The target was a DUF6438 domain-containing protein from an unclassified Chryseobacterium.

Target sequence (possibly one domain of the protein): MQNSVTYSKIEYEAGACFGFCPIFKITILPDRSAVIEAEHFTFSEGRSKDDLSNEREGTFTATLSPEDYQQLLTLLEAANPHTLQSRYGNRQITDLPTATLRLFYKDGTQKEIEDYGKHGTEELAAIYRHIENLRKTRQWTKTDG

Starting minibinder: QRYRVYIKARVNHGGDEYYLVSARDENGRAVALYYVRASDPSGVYSLHDINPSYQLDLSREAEDRIKRLAREAVRRL

Computed backbone of the complex, before any changes:
């Protein structure tokens, strides 16, 4: 299997919740470039008024380390996306955020997974945790101001 | 001081739908978030209402004014 040549683009959206959930969209390309479109709490812990500053919202870029990018591919391989449902989650449970994962393949096809509660499978949850941790462990550069 | 409000999202809480409303000052800086119940916009909740440890640097007067703007924005939907 050729994980490093499979995807043309990987997108992840972290949706809002009733509370302090990070709200952002991240796009990751095969050259390890990444773009975050950040809303509230993307670069904060929700502990103070400074969490709502314009300097923490907008468009940010980074280049992922080879290790972080390879780990993402490894997690995606473990999840076996072709076997996944397009929707997960029990809507009878309240107060859960939604994660949306979009996988764009080099052959032009795509897979979109909408996961209410972010625990559709254990493998998906691991992908979401890895992606969401990227905003905390890398220095992101704001490009729109 | 003048404030503007922007409806950013819908979220579920306790079986009810809420609009997430961002408040910004005249310089465009975000100063507060509110959750307005979709079924009854008189239900307006701040981040402080959700977590009393979270403090906003807004006067009571400013907060009341912003909550009013948030309710009216949702009512116009």
């Amino acid at each position: 299997m050729q994980n490093s040549v499979t995807y043309s683009k990987i997108e992840y959206e972290a949706g809002a919740c009733f509370g302090f959930c990070p709200i952002f969209k991240i796009t990751i390309l095969p050259d390890r470039s990444a773009v975050i479109e950040a809303e509230h709490f993307t670069f904060s812990e929700g502990r103070s008024k400074d969490d709502l500053s314009n300097e923490r919202e907008g468009t940010f870029t980074a280049t992922l380390s080879p290790e972080d990018y390879q780990q993402l591919l490894t997690l995606l391989e473990a999840a076996n996306p072709h076997t996944l449902q397009s929707r997960y989650g029990n809507r009878q449970i309240t107060d859960l955020p939604t994660a949306t994962l979009r996988l764009f393949y080099k052959d032009g096809t795509q897979k979109e997974i909408e996961d209410y509660g972010k625990h559709g499978t254990e493998e998906l949850a691991a992908i979401y945790r890895h992606i969401e941790n990227l905003r905390k462990t890398r220095q992101w550069t704001k490009t729109d101001g | 001081q003048r404030y503007r409000v922007y409806i950013k999202a819908r979220v579920n809480h306790g079986g009810d739908e809420y609009y997430l409303v961002s408040a910004r000052d005249e310089n465009g800086r975000a100063v507060a978030l509110y959750y307005v119940r979709a079924s009854d916009p008189s239900g307006v909740y701040s981040l402080h209402d959700i977590n009393p440890s979270y403090q906003l640097d807004l006067s009571r007067e400013a907060e009341d004014r912003i909550k009013r703007l948030a309710r009216e924005a949702v009512r116009r939907l």

All structures and outcomes here were predicted by computation, and none was tested in the lab.

## Design 1: p.Tyr35Leu

Tyr35, on the binder's third strand, packed against target Phe18 and hydrogen-bonded to the backbone of Cys17 and Gly19 in the same target loop. The p.Tyr35Leu mutation was predicted to reduce affinity, so the starting sequence stayed.

The variant had no reliable bound pose from which to read contacts. Leucine has neither an aromatic ring nor a hydroxyl, so it probably could not combine packing and hydrogen bonding as tyrosine had.

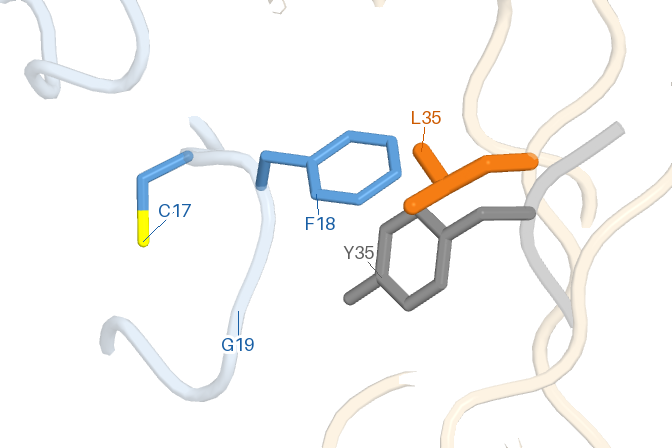
Binder mutation p.Tyr35Leu beside target Cys17, Phe18 and Gly19, with the old side chain gray, the new one orange and target residues blue. Throughout, dashed lines are the polar contacts of just the one model drawn; some don't hold up in repeat predictions, and the text doesn't count them.

## Design 2: p.Leu33Ile

On the same binder strand, Leu33 lay against target His40, Phe41 and Leu52. Compared with the starting design, p.Leu33Ile came out better in the prediction and became the best design so far.

Isoleucine kept the same partners, while binder Tyr54 lost its contact with target Gly46 and its hydrogen bond to the Ser48 backbone. The contacts did not explain the gain, though a beta-branched side chain may have suited the strand better.

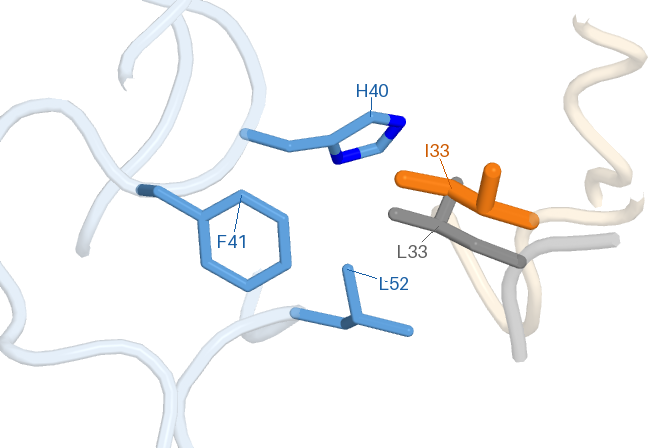
Binder mutation p.Leu33Ile with target His40, Phe41 and Leu52.

## Design 3: p.Tyr54Glu

Tyr54, in a binder loop, rested on target Phe20, Arg47 and Ser48. Given p.Tyr54Glu, the binder was expected to hold the target far less strongly, and the mutation was dropped.

No dependable complex emerged. An acid might look attractive near an arginine, but this site probably needed the broad ring surface that glutamate lacks.

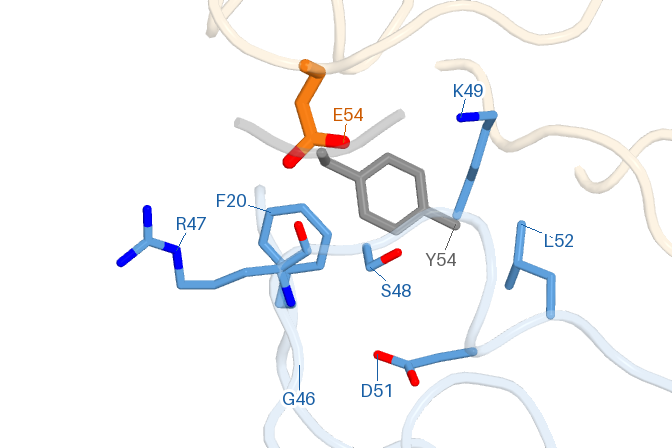
Binder mutation p.Tyr54Glu with target residues including Phe20, Arg47, Ser48 and Lys49.

## Design 4: p.Ile50Met

Ile50, another binder loop residue, touched target Phe18. With p.Ile50Met in place, modelled binding was weaker than for the best design so far, and isoleucine stayed.

Methionine still reached Phe18, although binder Arg29 lost contact with target Asn54. Both side chains are hydrophobic, so the difference probably lay in shape, with compact, branched isoleucine fitting better than a long, flexible chain.

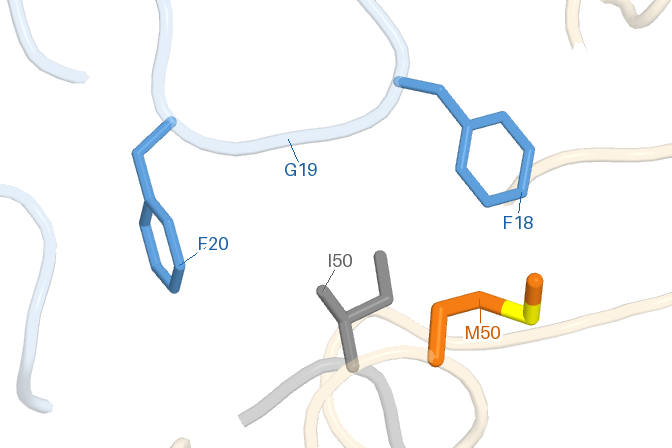
Binder mutation p.Ile50Met next to target Phe18, Gly19 and Phe20.

## Design 5: p.Asp57Ser

The binder's loop residue Asp57 leaned on target Lys49. The prediction classed p.Asp57Ser as roughly neutral for affinity, and it was not adopted.

Serine touched Lys49 too. Removing the negative charge made little difference, which suggested that attraction to this lysine contributed little.

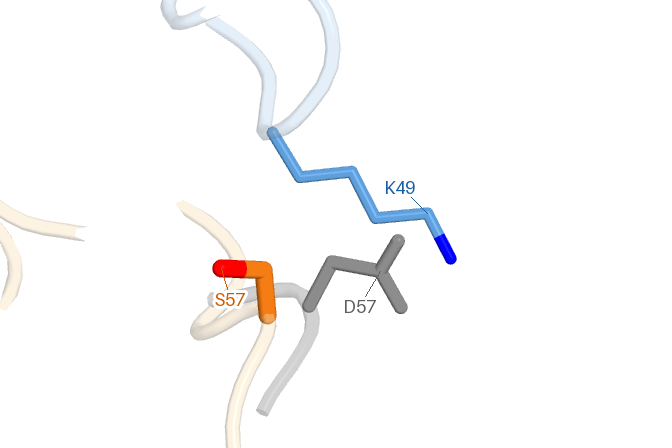
Binder mutation p.Asp57Ser beside target Lys49.

## Design 6: p.Tyr18Trp

Binder Tyr18, on the second strand, packed against the target's Phe18. Set against the best design so far, p.Tyr18Trp was computed to be worse and was discarded.

Tryptophan kept that contact. Binder Asn12 gained a backbone-to-backbone hydrogen bond with target Asp95, while binder Arg29 lost touch with target Asn54. The larger ring found no new partner and may have been awkward among the other binder side chains surrounding Phe18.

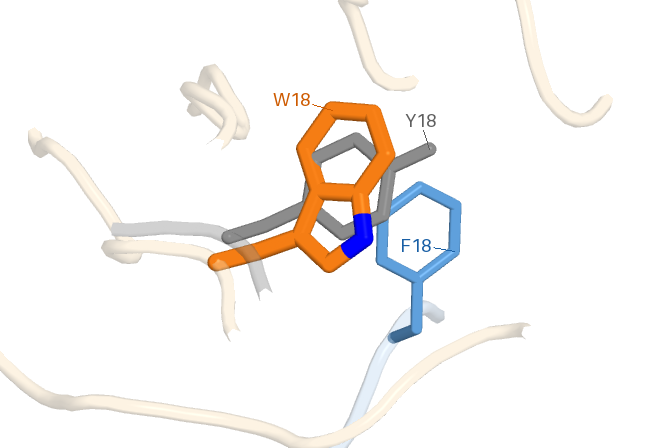
Binder mutation p.Tyr18Trp against target Phe18.

## Design 7: p.His13Trp

His13, on the binder's first strand, both packed on target Phe18 and hydrogen-bonded to target Asp95. A binder carrying p.His13Trp was predicted to bind much less strongly, so histidine was retained.

The variant could not be placed on the target with confidence. Tryptophan was plausibly too large to lie against Phe18 while offering its ring NH to Asp95.

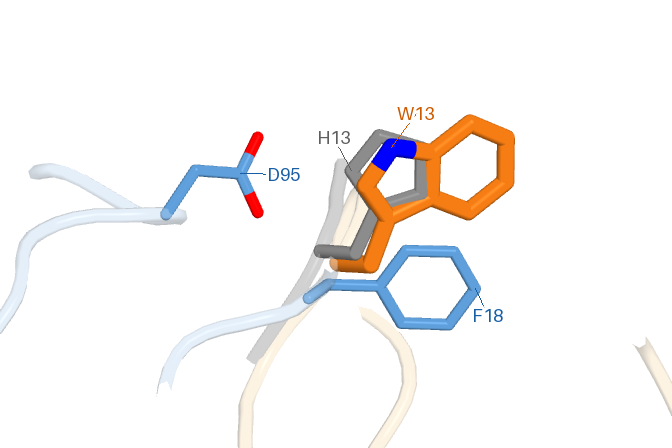
Binder mutation p.His13Trp with target Phe18 and Asp95.

## Design 8: p.His13Arg

The same binder histidine, linking target Phe18 and Asp95, was next changed by p.His13Arg. With arginine there, the target was engaged less well in the model than by the best design so far, and the mutation was set aside.

Arginine packed on Phe18 but lost the hydrogen bond and formed no salt bridge with Asp95. Taken with the tryptophan result, this suggested that histidine's small ring put a donor at the right distance, which a positive charge could not replace.

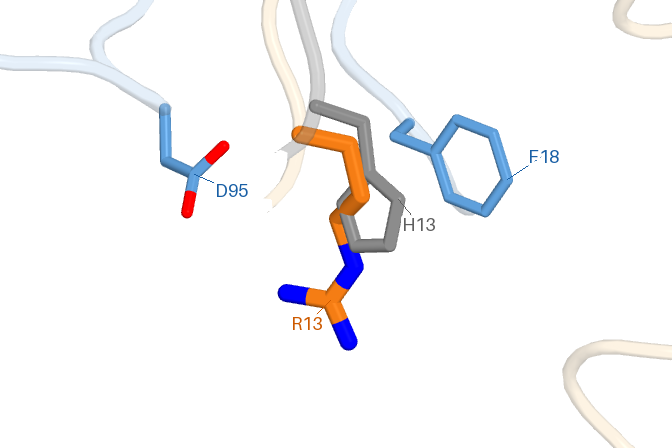
Binder mutation p.His13Arg with target Phe18 and Asp95.

## Design 9: p.Ile50Trp

Binder Ile50, still in contact with target Phe18, was replaced through p.Ile50Trp. The predicted effect was a large loss of affinity, and the mutation was not kept.

There was no trustworthy pose to inspect. The space beside the target loop probably could not take a bulky double ring, consistent with the shape preference that methionine had suggested.

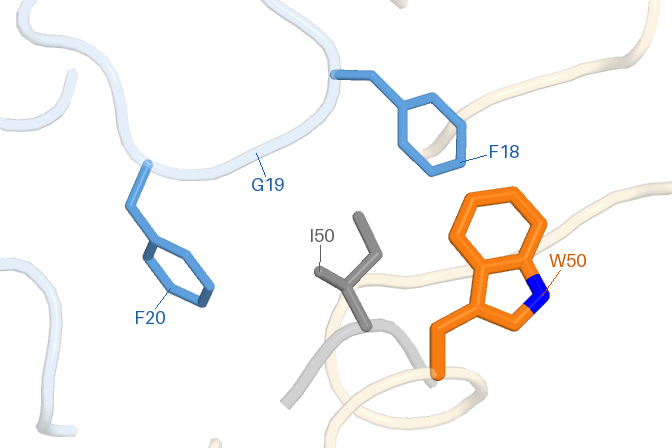
Binder mutation p.Ile50Trp, with the variant laid onto the earlier design's pose, near target Phe18, Gly19 and Phe20.

## Design 10: p.Arg29Gln

Arg29 sat in a binder loop, touching target Asn54. In the computed comparison, p.Arg29Gln was about equivalent to the best design so far, which stayed unchanged.

Glutamine hydrogen-bonded to the backbone of target Leu52 instead. One polar residue's contact was apparently worth about as much as the other's.

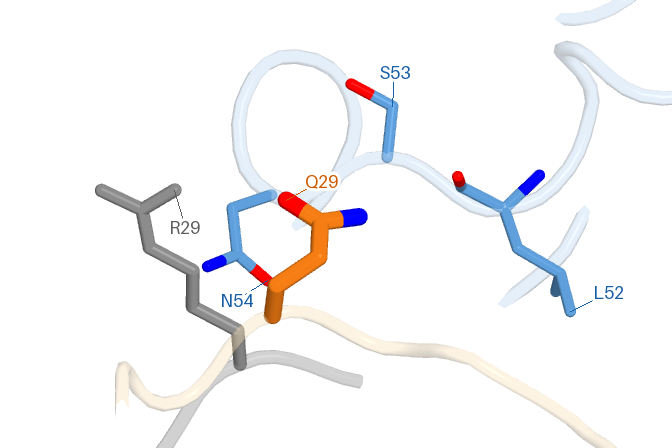
Binder mutation p.Arg29Gln near target Leu52, Ser53 and Asn54.

## Design 11: p.Leu20Asn

Leu20, on the binder's second strand, only grazed target Ala16, Cys17 and Ile23. Once edited by p.Leu20Asn, the binder was expected to bind less strongly, so leucine remained.

Asparagine packed on Ala16, and binder Tyr35 gained packing against target Cys17. Those closer contacts did not account for the result. A polar amide may have been costly in such nonpolar surroundings, and asparagine also tends to suit strands less well than leucine.

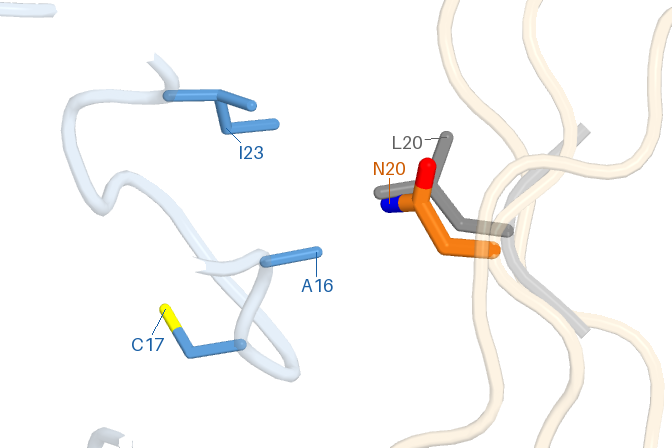
Binder mutation p.Leu20Asn with target Ala16, Cys17 and Ile23.

## Design 12: p.Ser22Asp

Further along that binder strand, Ser22 had hydrogen-bonded to target His40 at the start but by now made only marginal contact with it. With p.Ser22Asp in place, predicted binding was better than for the best design so far, and the mutation was carried forward alongside p.Leu33Ile.

Aspartate formed a hydrogen bond to His40, and binder Asp57 gained a salt bridge with target Lys49. The carboxylate reaches further than a serine hydroxyl and is a good acceptor for a histidine NH, which probably explained the gain.

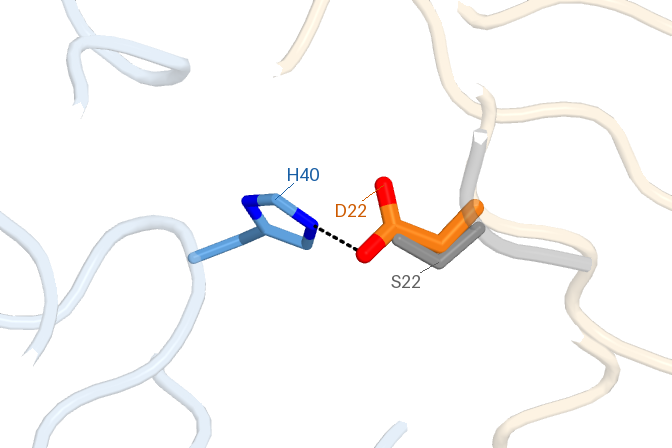
Binder mutation p.Ser22Asp beside target His40.

## Design 13: p.Tyr35Asp

Binder Tyr35 still packed on target Phe18 and bonded to the backbone of Cys17 and Gly19 when p.Tyr35Asp was introduced. This mutation was predicted to be strongly affinity-reducing and was left out.

Aspartate touched Phe18 and hydrogen-bonded to the Gly19 backbone, but the bond to Cys17 was gone. It also put a charge beside a hydrophobic ring. Since neither leucine nor aspartate could stand in, the site seemed to need tyrosine's ring, reach and hydroxyl together.

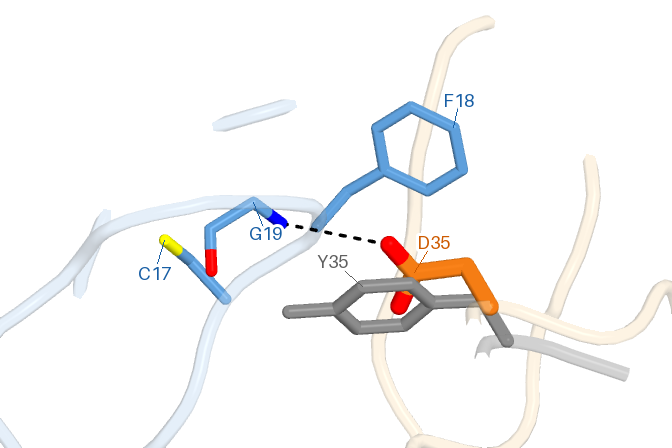
Binder mutation p.Tyr35Asp with target Cys17, Phe18 and Gly19.

## Design 14: p.Tyr54His

At this stage, binder Tyr54 spread across target Phe20, Arg47, Ser48 and Lys49. Relative to the best design so far, p.Tyr54His was modelled as worse, and tyrosine was kept.

Histidine held on to Phe20 alone. Its smaller ring apparently preserved part of the packing but could not span the patch, which fitted the larger predicted loss with ringless glutamate.

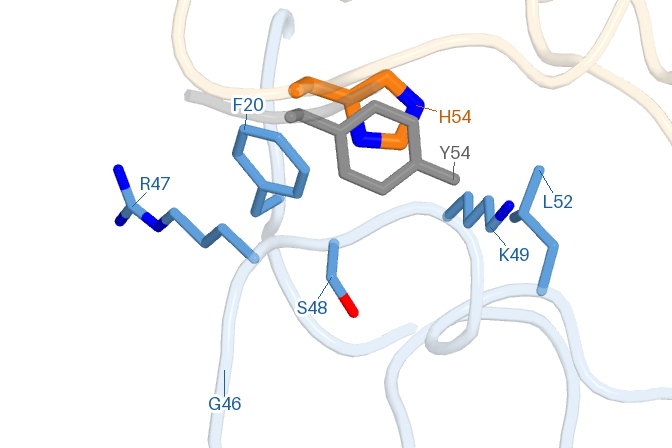
Binder mutation p.Tyr54His with target residues including Phe20, Arg47, Ser48 and Lys49.

## Design 15: p.Ile50Leu

Binder Ile50 now touched both Phe18 and Gly19 of the target. With the isomer swap p.Ile50Leu, the binder was expected to attach less strongly, and the change was not retained.

Leucine contacted only Phe18. Binder Ala30 also lost target Leu52, and binder Asp57 lost its packing and salt bridge with target Lys49. Methionine, tryptophan and leucine had all fallen short, so isoleucine's particular branching probably mattered more than hydrophobicity alone.

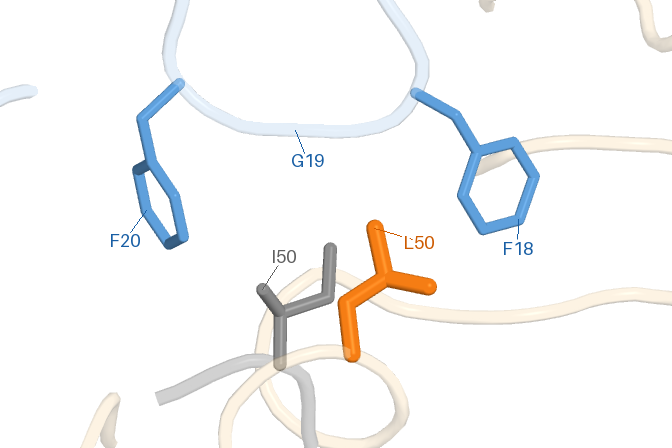
Binder mutation p.Ile50Leu next to target Phe18, Gly19 and Phe20.

## Design 16: p.Val44Ile

Val44, on the binder's fourth strand, had no consistent contact with the target. With p.Val44Ile in place, the target was predicted to be engaged better than by the best design so far, and this mutation joined p.Leu33Ile and p.Ser22Asp.

Isoleucine made no lasting target contact either, and binder Lys8 lost its salt bridge with target Glu39. The interface thus offered no explanation. The extra carbon may have improved packing within the binder itself.

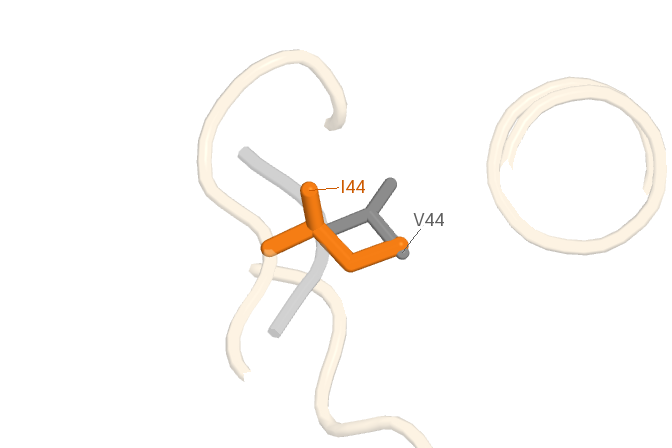
Binder mutation p.Val44Ile, with no target residue close enough to be drawn.

## Design 17: p.Ala30Arg

Ala30, in a binder loop, packed on target Leu52 and hydrogen-bonded through its backbone to target Asn54. The prediction marked p.Ala30Arg as lowering affinity, so alanine stayed.

Arginine kept both interactions and added a hydrogen bond to the Leu52 backbone and a salt bridge with target Glu57. Binder Leu47 also gained contact with target Gly19. However, binder Asn12 lost its backbone bond with target Asp95, binder Asp22 its bond to target His40, and binder Ile33 its packing on target Phe41. Accommodating the long side chain may have shifted the binder, sacrificing more valuable contacts.

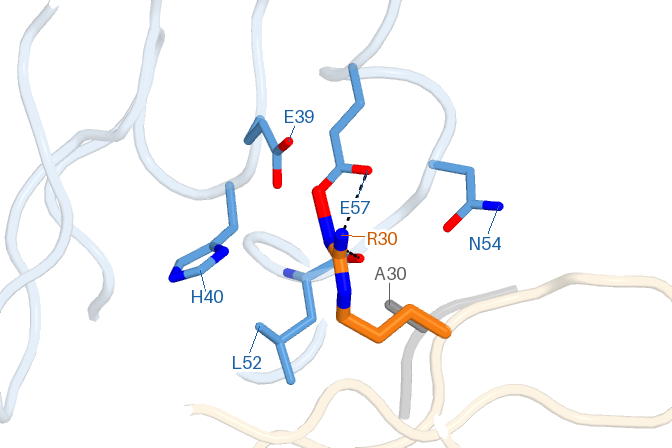
Binder mutation p.Ala30Arg with target Glu39, His40, Leu52, Asn54 and Glu57.

## Design 18: p.Asp57Glu

Binder Asp57 was resting against target Lys49, without a salt bridge, when p.Asp57Glu lengthened it. Against the best design so far, the computed result was about the same, and aspartate was left in place.

Glutamate kept the packing and formed a salt bridge with Lys49. As serine had also been neutral, this ion pair seemed worth little, perhaps because water competed for both charges.

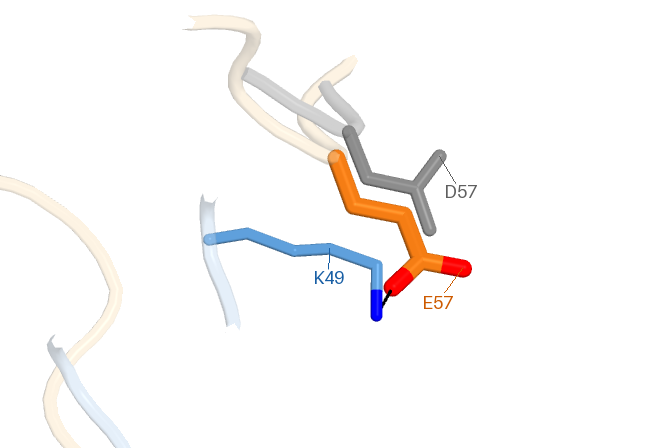
Binder mutation p.Asp57Glu beside target Lys49.

## The overall best design

Design 16, carrying p.Ser22Asp, p.Leu33Ile and p.Val44Ile, was the best overall. It was predicted to bind far better than the starting design, with a confidently modelled interface.

Final sequence: QRYRVYIKARVNHGGDEYYLVDARDENGRAVAIYYVRASDPSGIYSLHDINPSYQLDLSREAEDRIKRLAREAVRRL

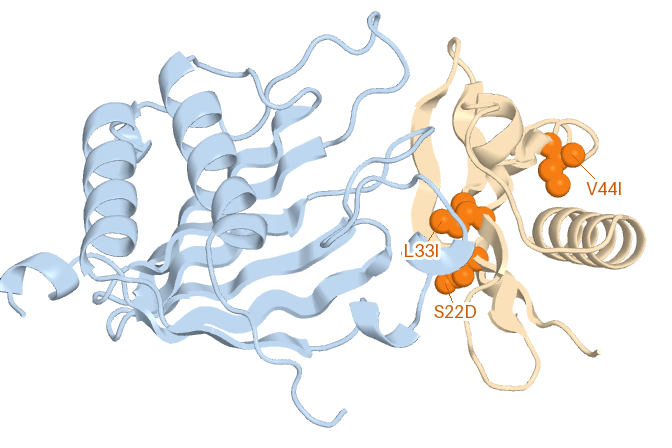
The whole final complex, with the target pale blue, the binder pale orange and the side chains that differ from the start as orange spheres.

## What this target wanted from a binder

The predictions favored a close fit around the target loop from Ala16 to Phe20, especially Phe18. On the binder, that meant tyrosine at 35 to pack and bond to the loop's backbone, histidine at 13 to link Phe18 with target Asp95, and isoleucine at 50. Tyrosine was preferred at 18, leucine at 20, and tyrosine at 54, where it covered target Phe20 and Gly46 through Lys49. Binder Val11, Tyr45, Leu47 and Asn51 also packed on the Ala16 to Phe20 loop, but were never varied.

Around target His40, Phe41 and Leu52, the predictions favored aspartate at binder position 22, beta-branched isoleucine at 33, and alanine over arginine at 30. Binder Arg24, also untested, bonded to target Asn54 and Glu57. Away from the interface, isoleucine was preferred to valine at 44, while positions 29 and 57 tolerated the polar alternatives tried.

The predictions argued against crowding target Phe18 with tryptophan, shrinking or charging the tyrosines at binder positions 35 and 54, and adding a salt bridge at the expense of established packing and hydrogen bonds.